# A Two-Sided Strand at a Phosphatase Surface: Reading a Minibinder Interface Swap by Swap

The most distinctive feature of this site is a tryptophan. It sits in a loop of the target, a tyrosine-protein phosphatase domain-containing protein from Sauria, and offers a broad aromatic face to whatever docks there. The binder is a 75-residue minibinder.

Target sequence: LPHGPSAPEMQQELKEVGKEQSKVEAELPANVSKNRYPHVLPYDHSRVRLSQLGEEPHSDYINANFIPGYSSPREFIVTQGPLKKTIEDFWRLVWEQGVCTVIMLTVGMENGRVLCDHYWPSESSPVTYGNLRVDLLSQSSADEWTLRAFKLWHETLREERRVSHLHYTAWPDHGIPES

Starting design: MEEIEEELLEILEEIAKILKKERKNGGDSSDRIRNVITIDPMSDEDRKLGEEILEFFRDPDIIKKFLAILKKKLK

Folding the sequences together gives this model.
Amino acid sequence: LPHGPSAPEMQQELKEVGKEQSKVEAELPANVSKNRYPHVLPYDHSRVRLSQLGEEPHSDYINANFIPGYSSPREFIVTQGPLKKTIEDFWRLVWEQGVCTVIMLTVGMENGRVLCDHYWPSESSPVTYGNLRVDLLSQSSADEWTLRAFKLWHETLREERRVSHLHYTAWPDHGIPES
Amino acid sequence: MEEIEEELLEILEEIAKILKKERKNGGDSSDRIRNVITIDPMSDEDRKLGEEILEFFRDPDIIKKFLAILKKKLK
Repeated sequence: LPHGPSAPEMQQELKEVGKEQSKVEAELPANVSKNRYPHVLPYDHSRVRLSQLGEEPHSDYINANFIPGYSSPREFIVTQGPLKKTIEDFWRLVWEQGVCTVIMLTVGMENGRVLCDHYWPSESSPVTYGNLRVDLLSQSSADEWTLRAFKLWHETLREERRVSHLHYTAWPDHGIPES
Repeated sequence: MEEIEEELLEILEEIAKILKKERKNGGDSSDRIRNVITIDPMSDEDRKLGEEILEFFRDPDIIKKFLAILKKKLK
């Protein structure tokens, strides 16, 4: 059985990461509001493309890019925290890319402790994002991490998948003092 | 900024350890296993910090360090 990507593929992906190249798709007027940060945009060559939604132009865009990993040149995807208008796009990305694990790095102010923005179902009731129904199966916390298990059900394809959610919640380590 | 970068790299080492454990427990030969990393600000006041951290993942030096961590931990 062949192992992960060949050395040439991995080397090519590494050379492409971070190169100053075109960002035409991210800068299109139709996509501007999908970017949390106007100055942190994925390059066209490494962006993750969503399947287009029917006749909706520019529905293939999400602020996310591939990064090489150990097993393959596109093993990791780095993306902004989903915006309210892009939460459905985020879950579509998770499905279409066969994502097994979502690693969420929540960053906060040193003097504050605030609730995470919830692009997932935080209650026992499932939530539907576009064509994907997401159920929270379990949640546990240890040290800096909250681990969640999600079940995804694709309503059109009638397929089920599991996704692990690893949520880093201790950054920064200094929160509001508790009495 | 160097303190933030160092803290990020420590977090990435923890991620690599978790993924190593998942690979061994999965037992399955990988068919393009995909992992998503999201950078999510806690509040509007944290917007700038979130922006800076996400931008690090556009920096080839940071990506090279991440790949080195993965190679070391996943051997």

That tryptophan is W171, followed in the loop by P172 and D173. In the starting design, four binder residues met it: E7, L8 and I11 from helix 1, and I53 from helix 2. The centre of the interface was different in kind. There the binder's only strand, R34 to P41, formed backbone hydrogen bonds with two separate stretches of the target, one running from E75 to G81 and the other from C100 to V107. Helix 2 leaned on the target's Y37 and V40, while helix 3 covered P68, G69, Y70 and F76.

Everything reported here, structures and binding effects alike, was computed and not measured at the bench. Whether any of these designs truly binds is unknown. Each candidate was compared with the incumbent, the best design up to that point, which at first was the starting design.

## 1. N35→A

Binder residue N35 lies early in the strand. Its backbone bonded with the target's E75 and I77, and its side chain rested against F76. This swap cut the side chain down to a methyl group.

Predicted binding was reduced, and the incumbent stayed. A35 still touched F76 and kept the backbone bond with I77, but the one with E75 was gone. Elsewhere, binder residues I15, R23 and R34 each lost a contact. The weaker strand pairing probably contributed.

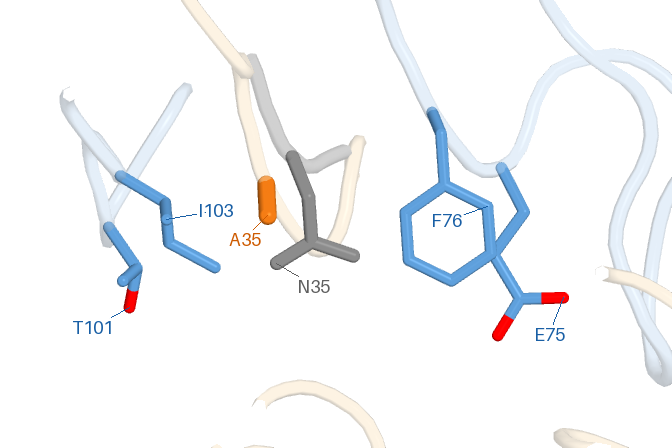
Close-up of N35→A, with the old side chain in gray, the new one in orange and target residues E75, F76, T101 and I103 in blue. Throughout, dashed lines are the polar contacts of just the one model drawn; some don't hold up in repeat predictions, and the text doesn't count them.

## 2. I15→W

I15, in helix 1 of the binder, packed against the target's I103 and W145. The swap replaced a branched aliphatic side chain with the largest natural one.

The candidate underperformed the incumbent in silico by a wide margin. W15 kept both contacts and added L105, so the loss did not come from missing contact at this position. Binder residue E22 also exchanged its hydrogen bond to T101 for one to S164. The likely problem is size: tryptophan may be too bulky for a place that isoleucine already filled.

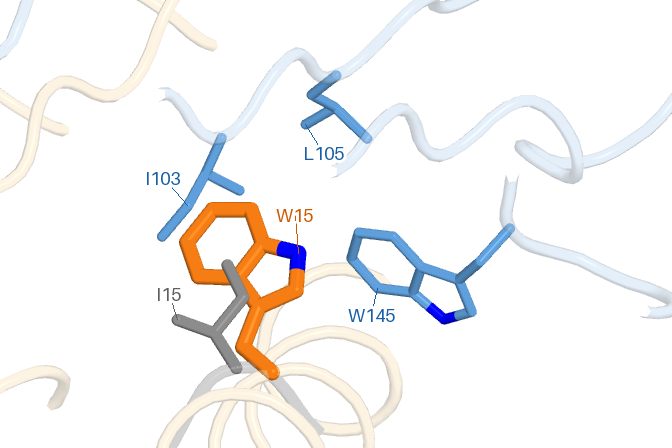
Close-up of I15→W beside target residues I103, L105 and W145.

## 3. F66→K

In helix 3 of the binder, F66 packed against the target's F76, one aromatic ring against another. Lysine put a flexible, positively charged chain in its place.

Computed binding was essentially unchanged, so the incumbent was kept. K66 made no lasting contact with the target. Other parts of the binder shifted: E13 reached Y70 and A16 reached F76, while I11 gave up L105 and Y168. These gains may have offset the losses, though the contacts cannot settle it.

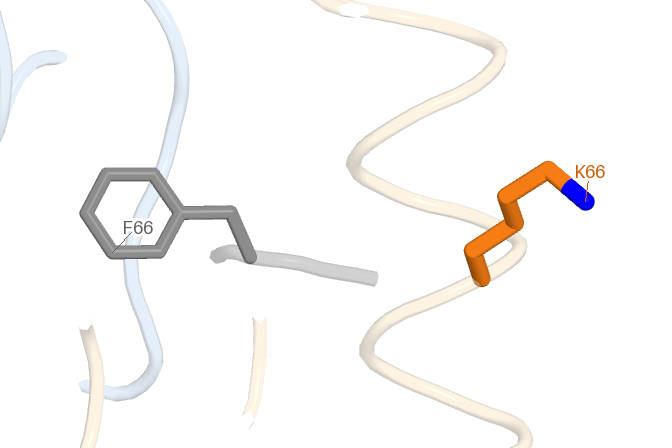
Close-up of F66→K, with the old binder laid onto the new pose and no target residue close enough to be drawn.

## 4. T38→F

T38 sits mid-strand in the binder. Its backbone bonded with the target's I103 and L105, and its small side chain touched T79 and F90. The swap introduced a large aromatic ring.

Predicted binding fell sharply, and the incumbent stood. F38 lost both backbone bonds and kept only marginal contact with T79, Q80, G81 and L105. A ring this size was probably too large to fit without disturbing the strand.

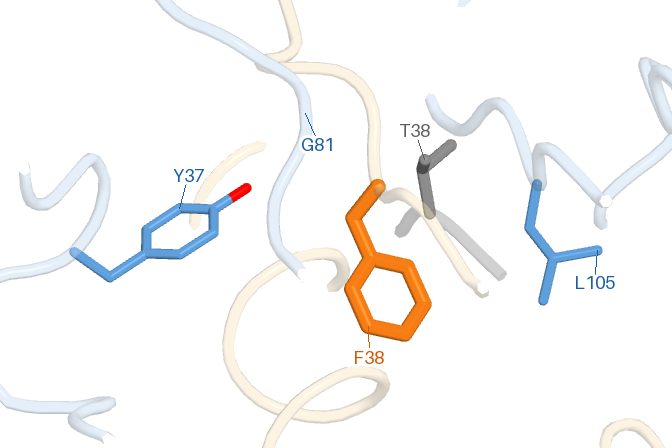
Close-up of T38→F, with the old binder laid onto the new pose, near target residues Y37, G81 and L105.

## 5. S43→V

S43, in the loop after the binder's strand, made only slight contact with the target's V114. The swap traded a small polar side chain for a greasy one.

In silico, the candidate did worse than the incumbent. V43 now lay against R113, while I11 lost L105 and the backbone of R47 lost its hydrogen bond to Y37. Valine offers nothing polar to a charged arginine, which may be part of the reason.

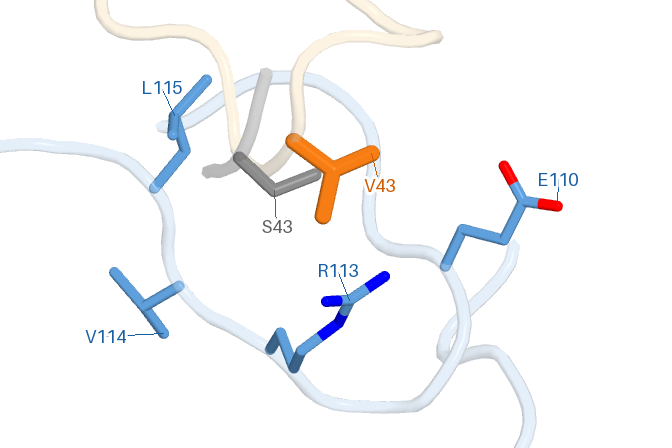
Close-up of S43→V near target residues E110, R113, V114 and L115.

## 6. F57→I

F57, in helix 2 of the binder, packed against the target's I67 and V78. Isoleucine kept the greasy character but gave up the ring.

No real change in predicted binding followed, and the incumbent held its place. I57 kept V78 and lost I67. Nearby, R58 gained a hydrogen bond to the backbone of V78 but left V40. A smaller hydrophobic side chain appears to have been adequate here.

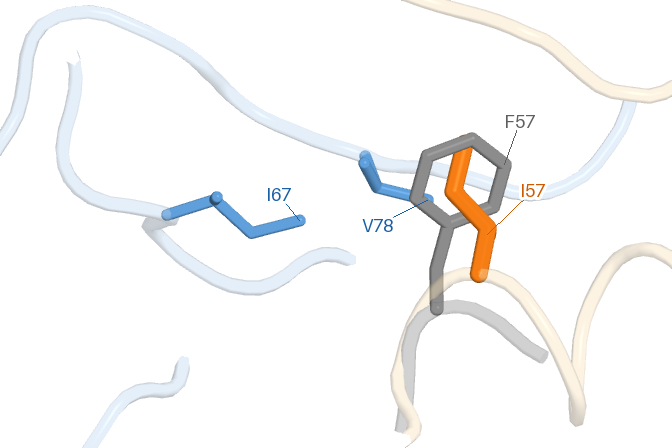
Close-up of F57→I with target residues I67 and V78.

## 7. T38→N

This candidate returned to T38, whose backbone bonded with the target's I103 and L105 and whose side chain met T79 and F90. Asparagine is polar like threonine, but it carries an amide instead of a hydroxyl.

Computed binding went down, and by a large amount; the incumbent remained. On paper the new contacts looked rich. N38 kept both backbone bonds, hydrogen-bonded to Y119 and to the backbone of Q80, and touched M104. The contacts therefore do not explain the result, and they show that a longer list of hydrogen bonds need not mean stronger predicted binding.

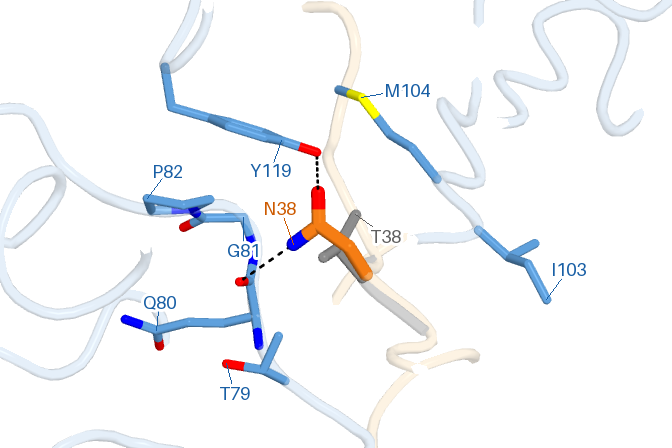
Close-up of T38→N among target residues T79, Q80, G81, P82, I103, M104 and Y119.

## 8. M42→P

M42 opens the loop after the binder's strand. Its side chain packed against the target's T106, G108 and V114, and its backbone bonded with V107. The swap brought in proline, whose ring stiffens the chain.

The incumbent was far ahead of this candidate in predicted binding. P42 still touched T106, V107 and G108, but the backbone bond with V107 had vanished, as had the backbone bonds from R47 and E51 to Y37. Proline is a poor partner for backbone hydrogen bonding, which likely mattered here.

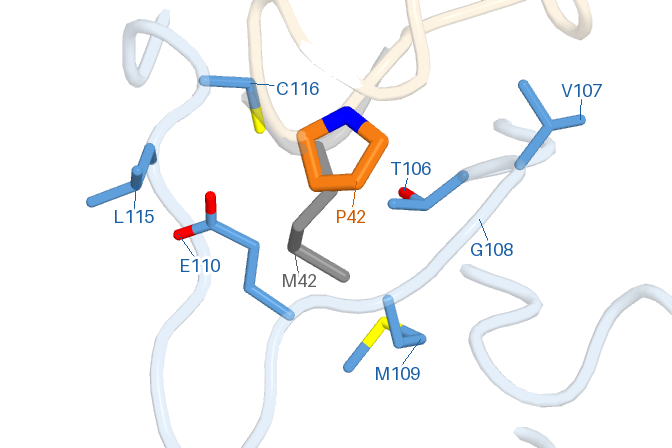
Close-up of M42→P near target residues T106, V107, G108, M109, E110, L115 and C116.

## 9. I53→F

In helix 2 of the binder, I53 touched two target residues, V107 and W171. Phenylalanine offered a ring to set against the tryptophan.

Predicted binding was reduced, leaving the incumbent in place. F53 kept W171 but lost V107, and L8 also lost its hold on W171. The larger, flatter side chain seems to have suited this shared position less well than isoleucine.

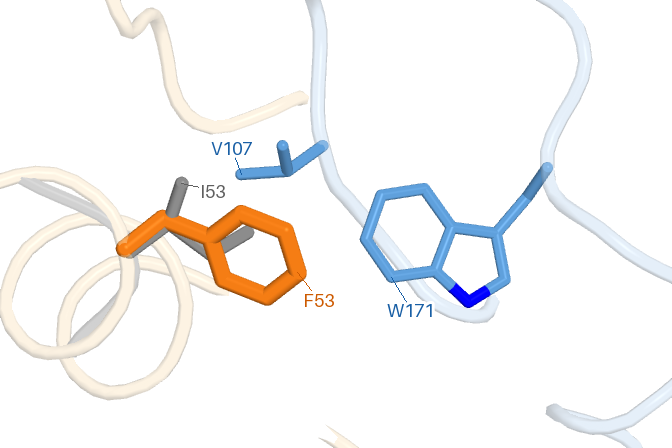
Close-up of I53→F beside target residues V107 and W171.

## 10. N35→F

The swap at N35 this time went to a large aromatic. The asparagine had paired through its backbone with the target's E75 and I77 and touched F76.

Again the incumbent came out ahead in silico. F35 preserved both backbone bonds and added contacts with E75 and T101, yet E22 lost its hydrogen bond to T101 and I11 lost L105. Like alanine, phenylalanine lacks asparagine's polar amide, and that shared loss may matter, although no side-chain hydrogen bond had been seen.

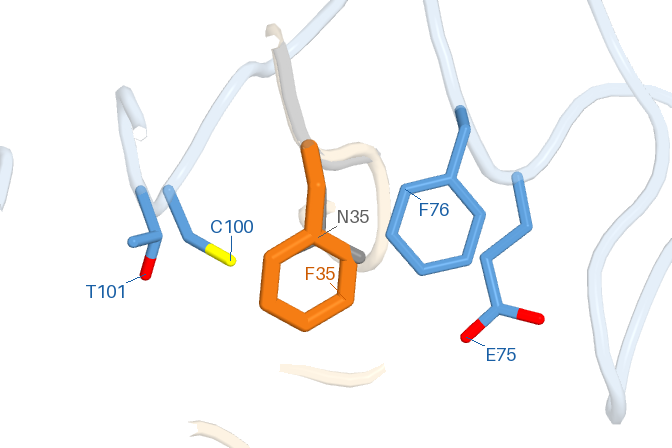
Close-up of N35→F with target residues E75, F76, C100 and T101.

## 11. L49→T

L49, in helix 2 of the binder, packed against the target's V107. Threonine is smaller and partly polar.

Predicted binding stayed level, and the incumbent was retained. T49 still touched V107; the only other change noted was the loss of the hydrogen bond from R47's backbone to Y37. Threonine's methyl group may supply enough greasy surface for this single contact.

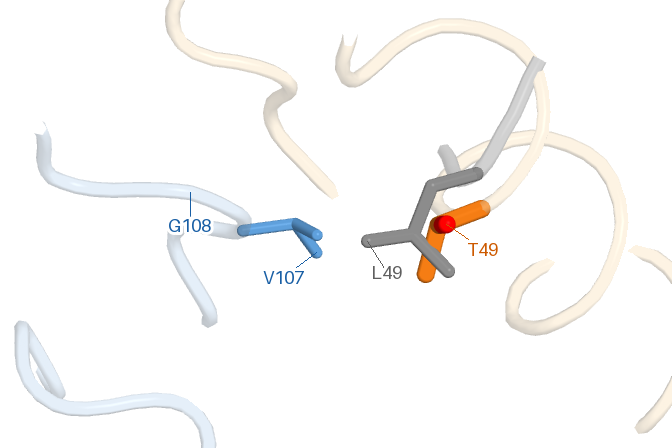
Close-up of L49→T near target residues V107 and G108.

## 12. R34→L

R34 begins the binder's strand and was its busiest residue. Its side chain hydrogen-bonded to the target's Q97 and to the backbone of R74 and lay against F66, R74, Q97 and V99, while its backbone paired with C100. Leucine removed the charge and kept a greasy chain.

Computed binding collapsed relative to the incumbent. The model could not place this candidate on the target dependably, so no new contacts can be described. Leucine's side chain cannot form hydrogen bonds, which probably accounts for much of the damage.

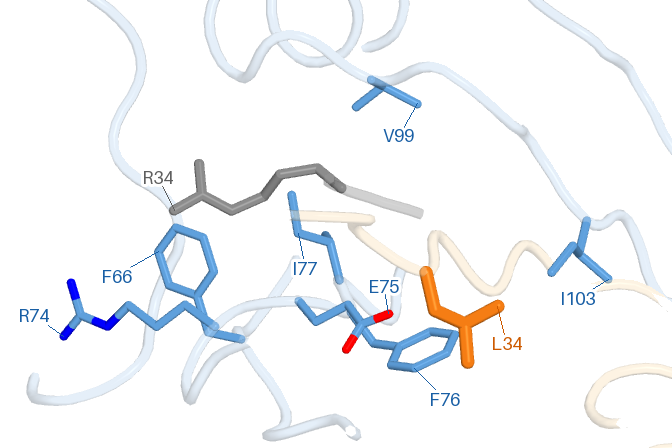
Close-up of R34→L, with the variant laid onto the earlier design's pose, near target residues F66, R74, E75, F76, I77, V99 and I103.

## 13. L67→Q

L67, in helix 3 of the binder, packed against the target's G69 in a loop. Glutamine is of similar length but polar.

Here the candidate outperformed the incumbent in silico and replaced it. Q67 itself made only light contact with P68 and G69. Elsewhere, R23 left Y70 and formed a salt bridge with E75, and R58 lost V40. A polar side chain may simply suit a position with so little greasy surface to cover.

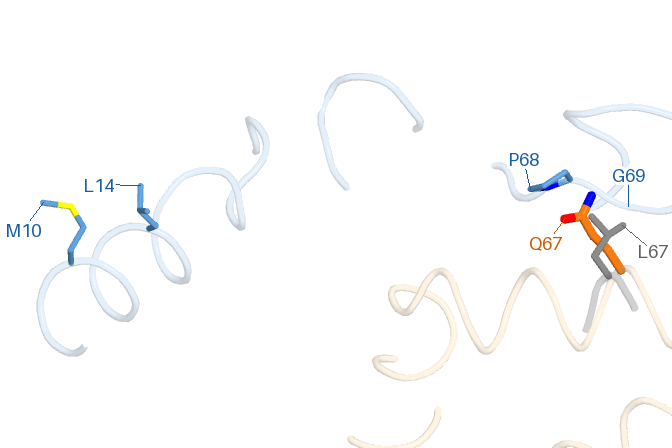
Close-up of L67→Q near target residues M10, L14, P68 and G69.

## 14. N35→W

With Q67 now carried forward, N35 was swapped for tryptophan. The asparagine still had its backbone bonds with the target's E75 and I77 and its contact with F76.

The new incumbent kept its lead, as predicted binding dropped. W35 held both backbone bonds and F76 and added T101, but I15 lost W145 and I37 lost I103. As with alanine and phenylalanine, the polar amide was gone, so its loss remains a possible common cause.

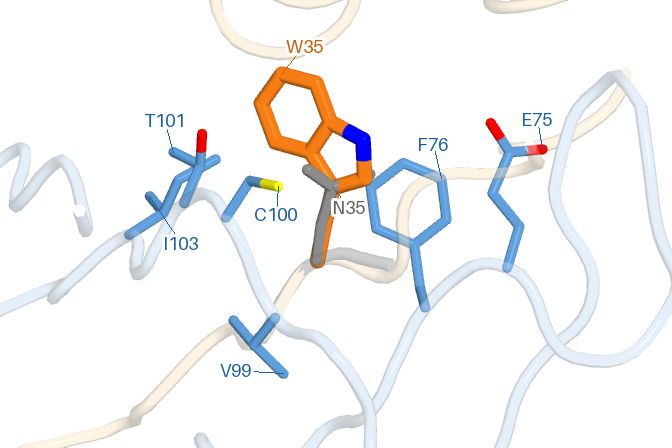
Close-up of N35→W with target residues E75, F76, V99, C100, T101 and I103.

## 15. T38→S

Serine keeps threonine's hydroxyl and drops its methyl group. T38 had touched the target's T79 and F90 and paired through its backbone with I103 and L105.

Predicted binding did not move appreciably, and the Q67 design remained the incumbent. S38 kept both backbone bonds but lost the two side-chain contacts. A small hydroxyl-bearing residue appears to be enough at this point in the strand.

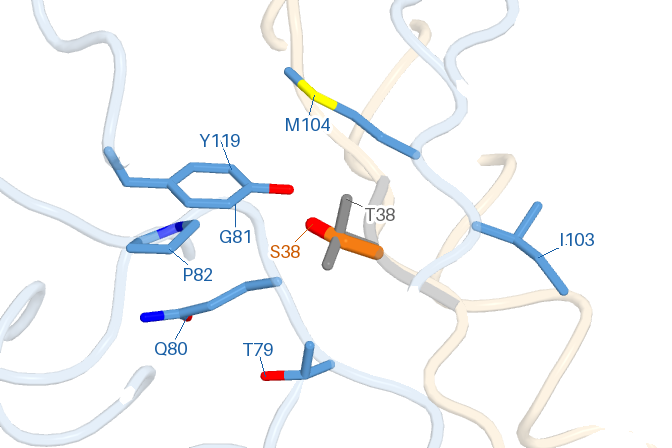
Close-up of T38→S among target residues T79, Q80, G81, P82, I103, M104 and Y119.

## 16. I11→V

I11, in helix 1 of the binder, packed against three target residues: L105, Y168 and W171. Valine is the same kind of side chain, shorter by one carbon.

Computed binding went up, and this candidate became the incumbent, carrying both Q67 and V11. V11 kept all three contacts and added P172. Its neighbours E10 and E14 gained P172 and Y168, while L8 lost W171, E22 lost its hydrogen bond to T101 and R23 lost its salt bridge with E75. The slimmer side chain probably fits more comfortably against this aromatic patch.

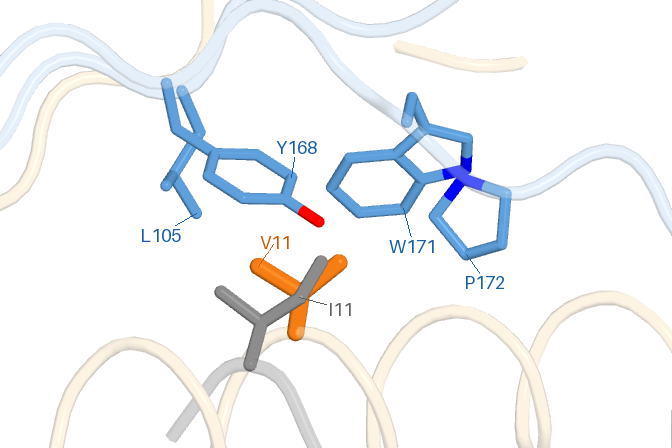
Close-up of I11→V with target residues L105, Y168, W171 and P172.

## 17. T38→S with V11 and Q67 in place

The serine swap was made once more, now on the newer incumbent. T38 had the same contacts as before: target residues T79 and F90 through its side chain, I103 and L105 through its backbone.

The two designs were again level in predicted binding, so threonine stayed. S38 kept the backbone pairing and gave up the side-chain contacts, as it had earlier. Those contacts seem to add little in either setting.

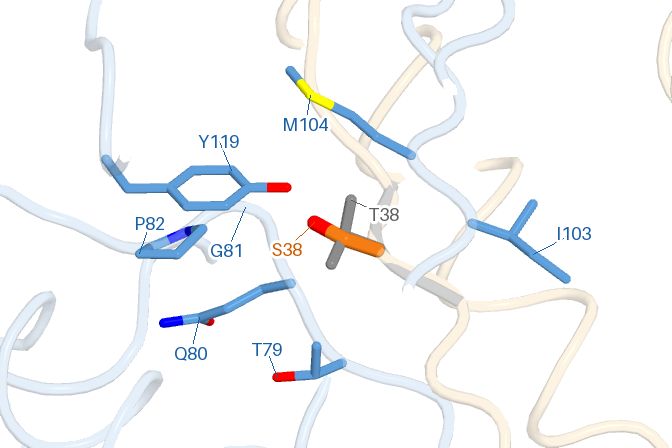
Close-up of T38→S in the later design, with target residues T79, Q80, G81, P82, I103, M104 and Y119.

## The final design

The overall best was the incumbent carrying L67→Q and I11→V, and its predicted binding was far better than that of the starting design.

Final design: MEEIEEELLEVLEEIAKILKKERKNGGDSSDRIRNVITIDPMSDEDRKLGEEILEFFRDPDIIKKFQAILKKKLK

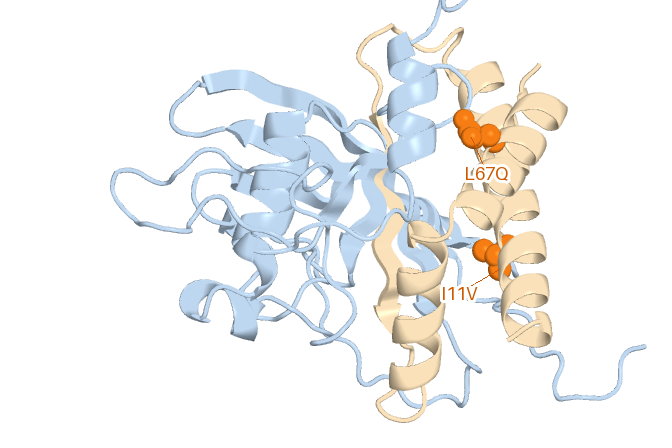
The whole final complex, with the target in pale blue, the binder in pale orange and the side chains that differ from the start as orange spheres.

## What this target wants from a binder

The predictions favor a binder strand that pairs with both target stretches, E75 to G81 and C100 to V107. At its start, position 34 calls for arginine, which bonds to Q97 and the backbone of R74; leucine was the only alternative tried, and it failed badly in the model. Position 35 favors asparagine over alanine, phenylalanine or tryptophan, although its contacts do not fully say why. Position 38 wants a small hydroxyl-bearing side chain: threonine and serine were equivalent, whereas phenylalanine and asparagine were both much worse. Just beyond the strand, proline is best avoided at position 42, and serine was preferred to valine at position 43.

Around W171, the predictions favor compact, branched aliphatic side chains. Valine did better than isoleucine at position 11, and isoleucine did better than phenylalanine at position 53. Close by, against I103 and W145, isoleucine at position 15 was far better than tryptophan. More bulk brought new contacts in some of these swaps, but never better predicted binding.

Helices 2 and 3 look more forgiving. Positions 49, 57 and 66 each accepted the one change tried, to threonine, isoleucine and lysine respectively. Near P68 and G69, polar glutamine at position 67 was favored over leucine, and in the final model it hydrogen-bonds to the backbone of G69.

Some features remain untested. In the final model, the binder's E3 and E7 lie near the target's D173, and E14 lies near E144. Like charges tend to repel, so these are reasonable places to look next, but no swap has examined them.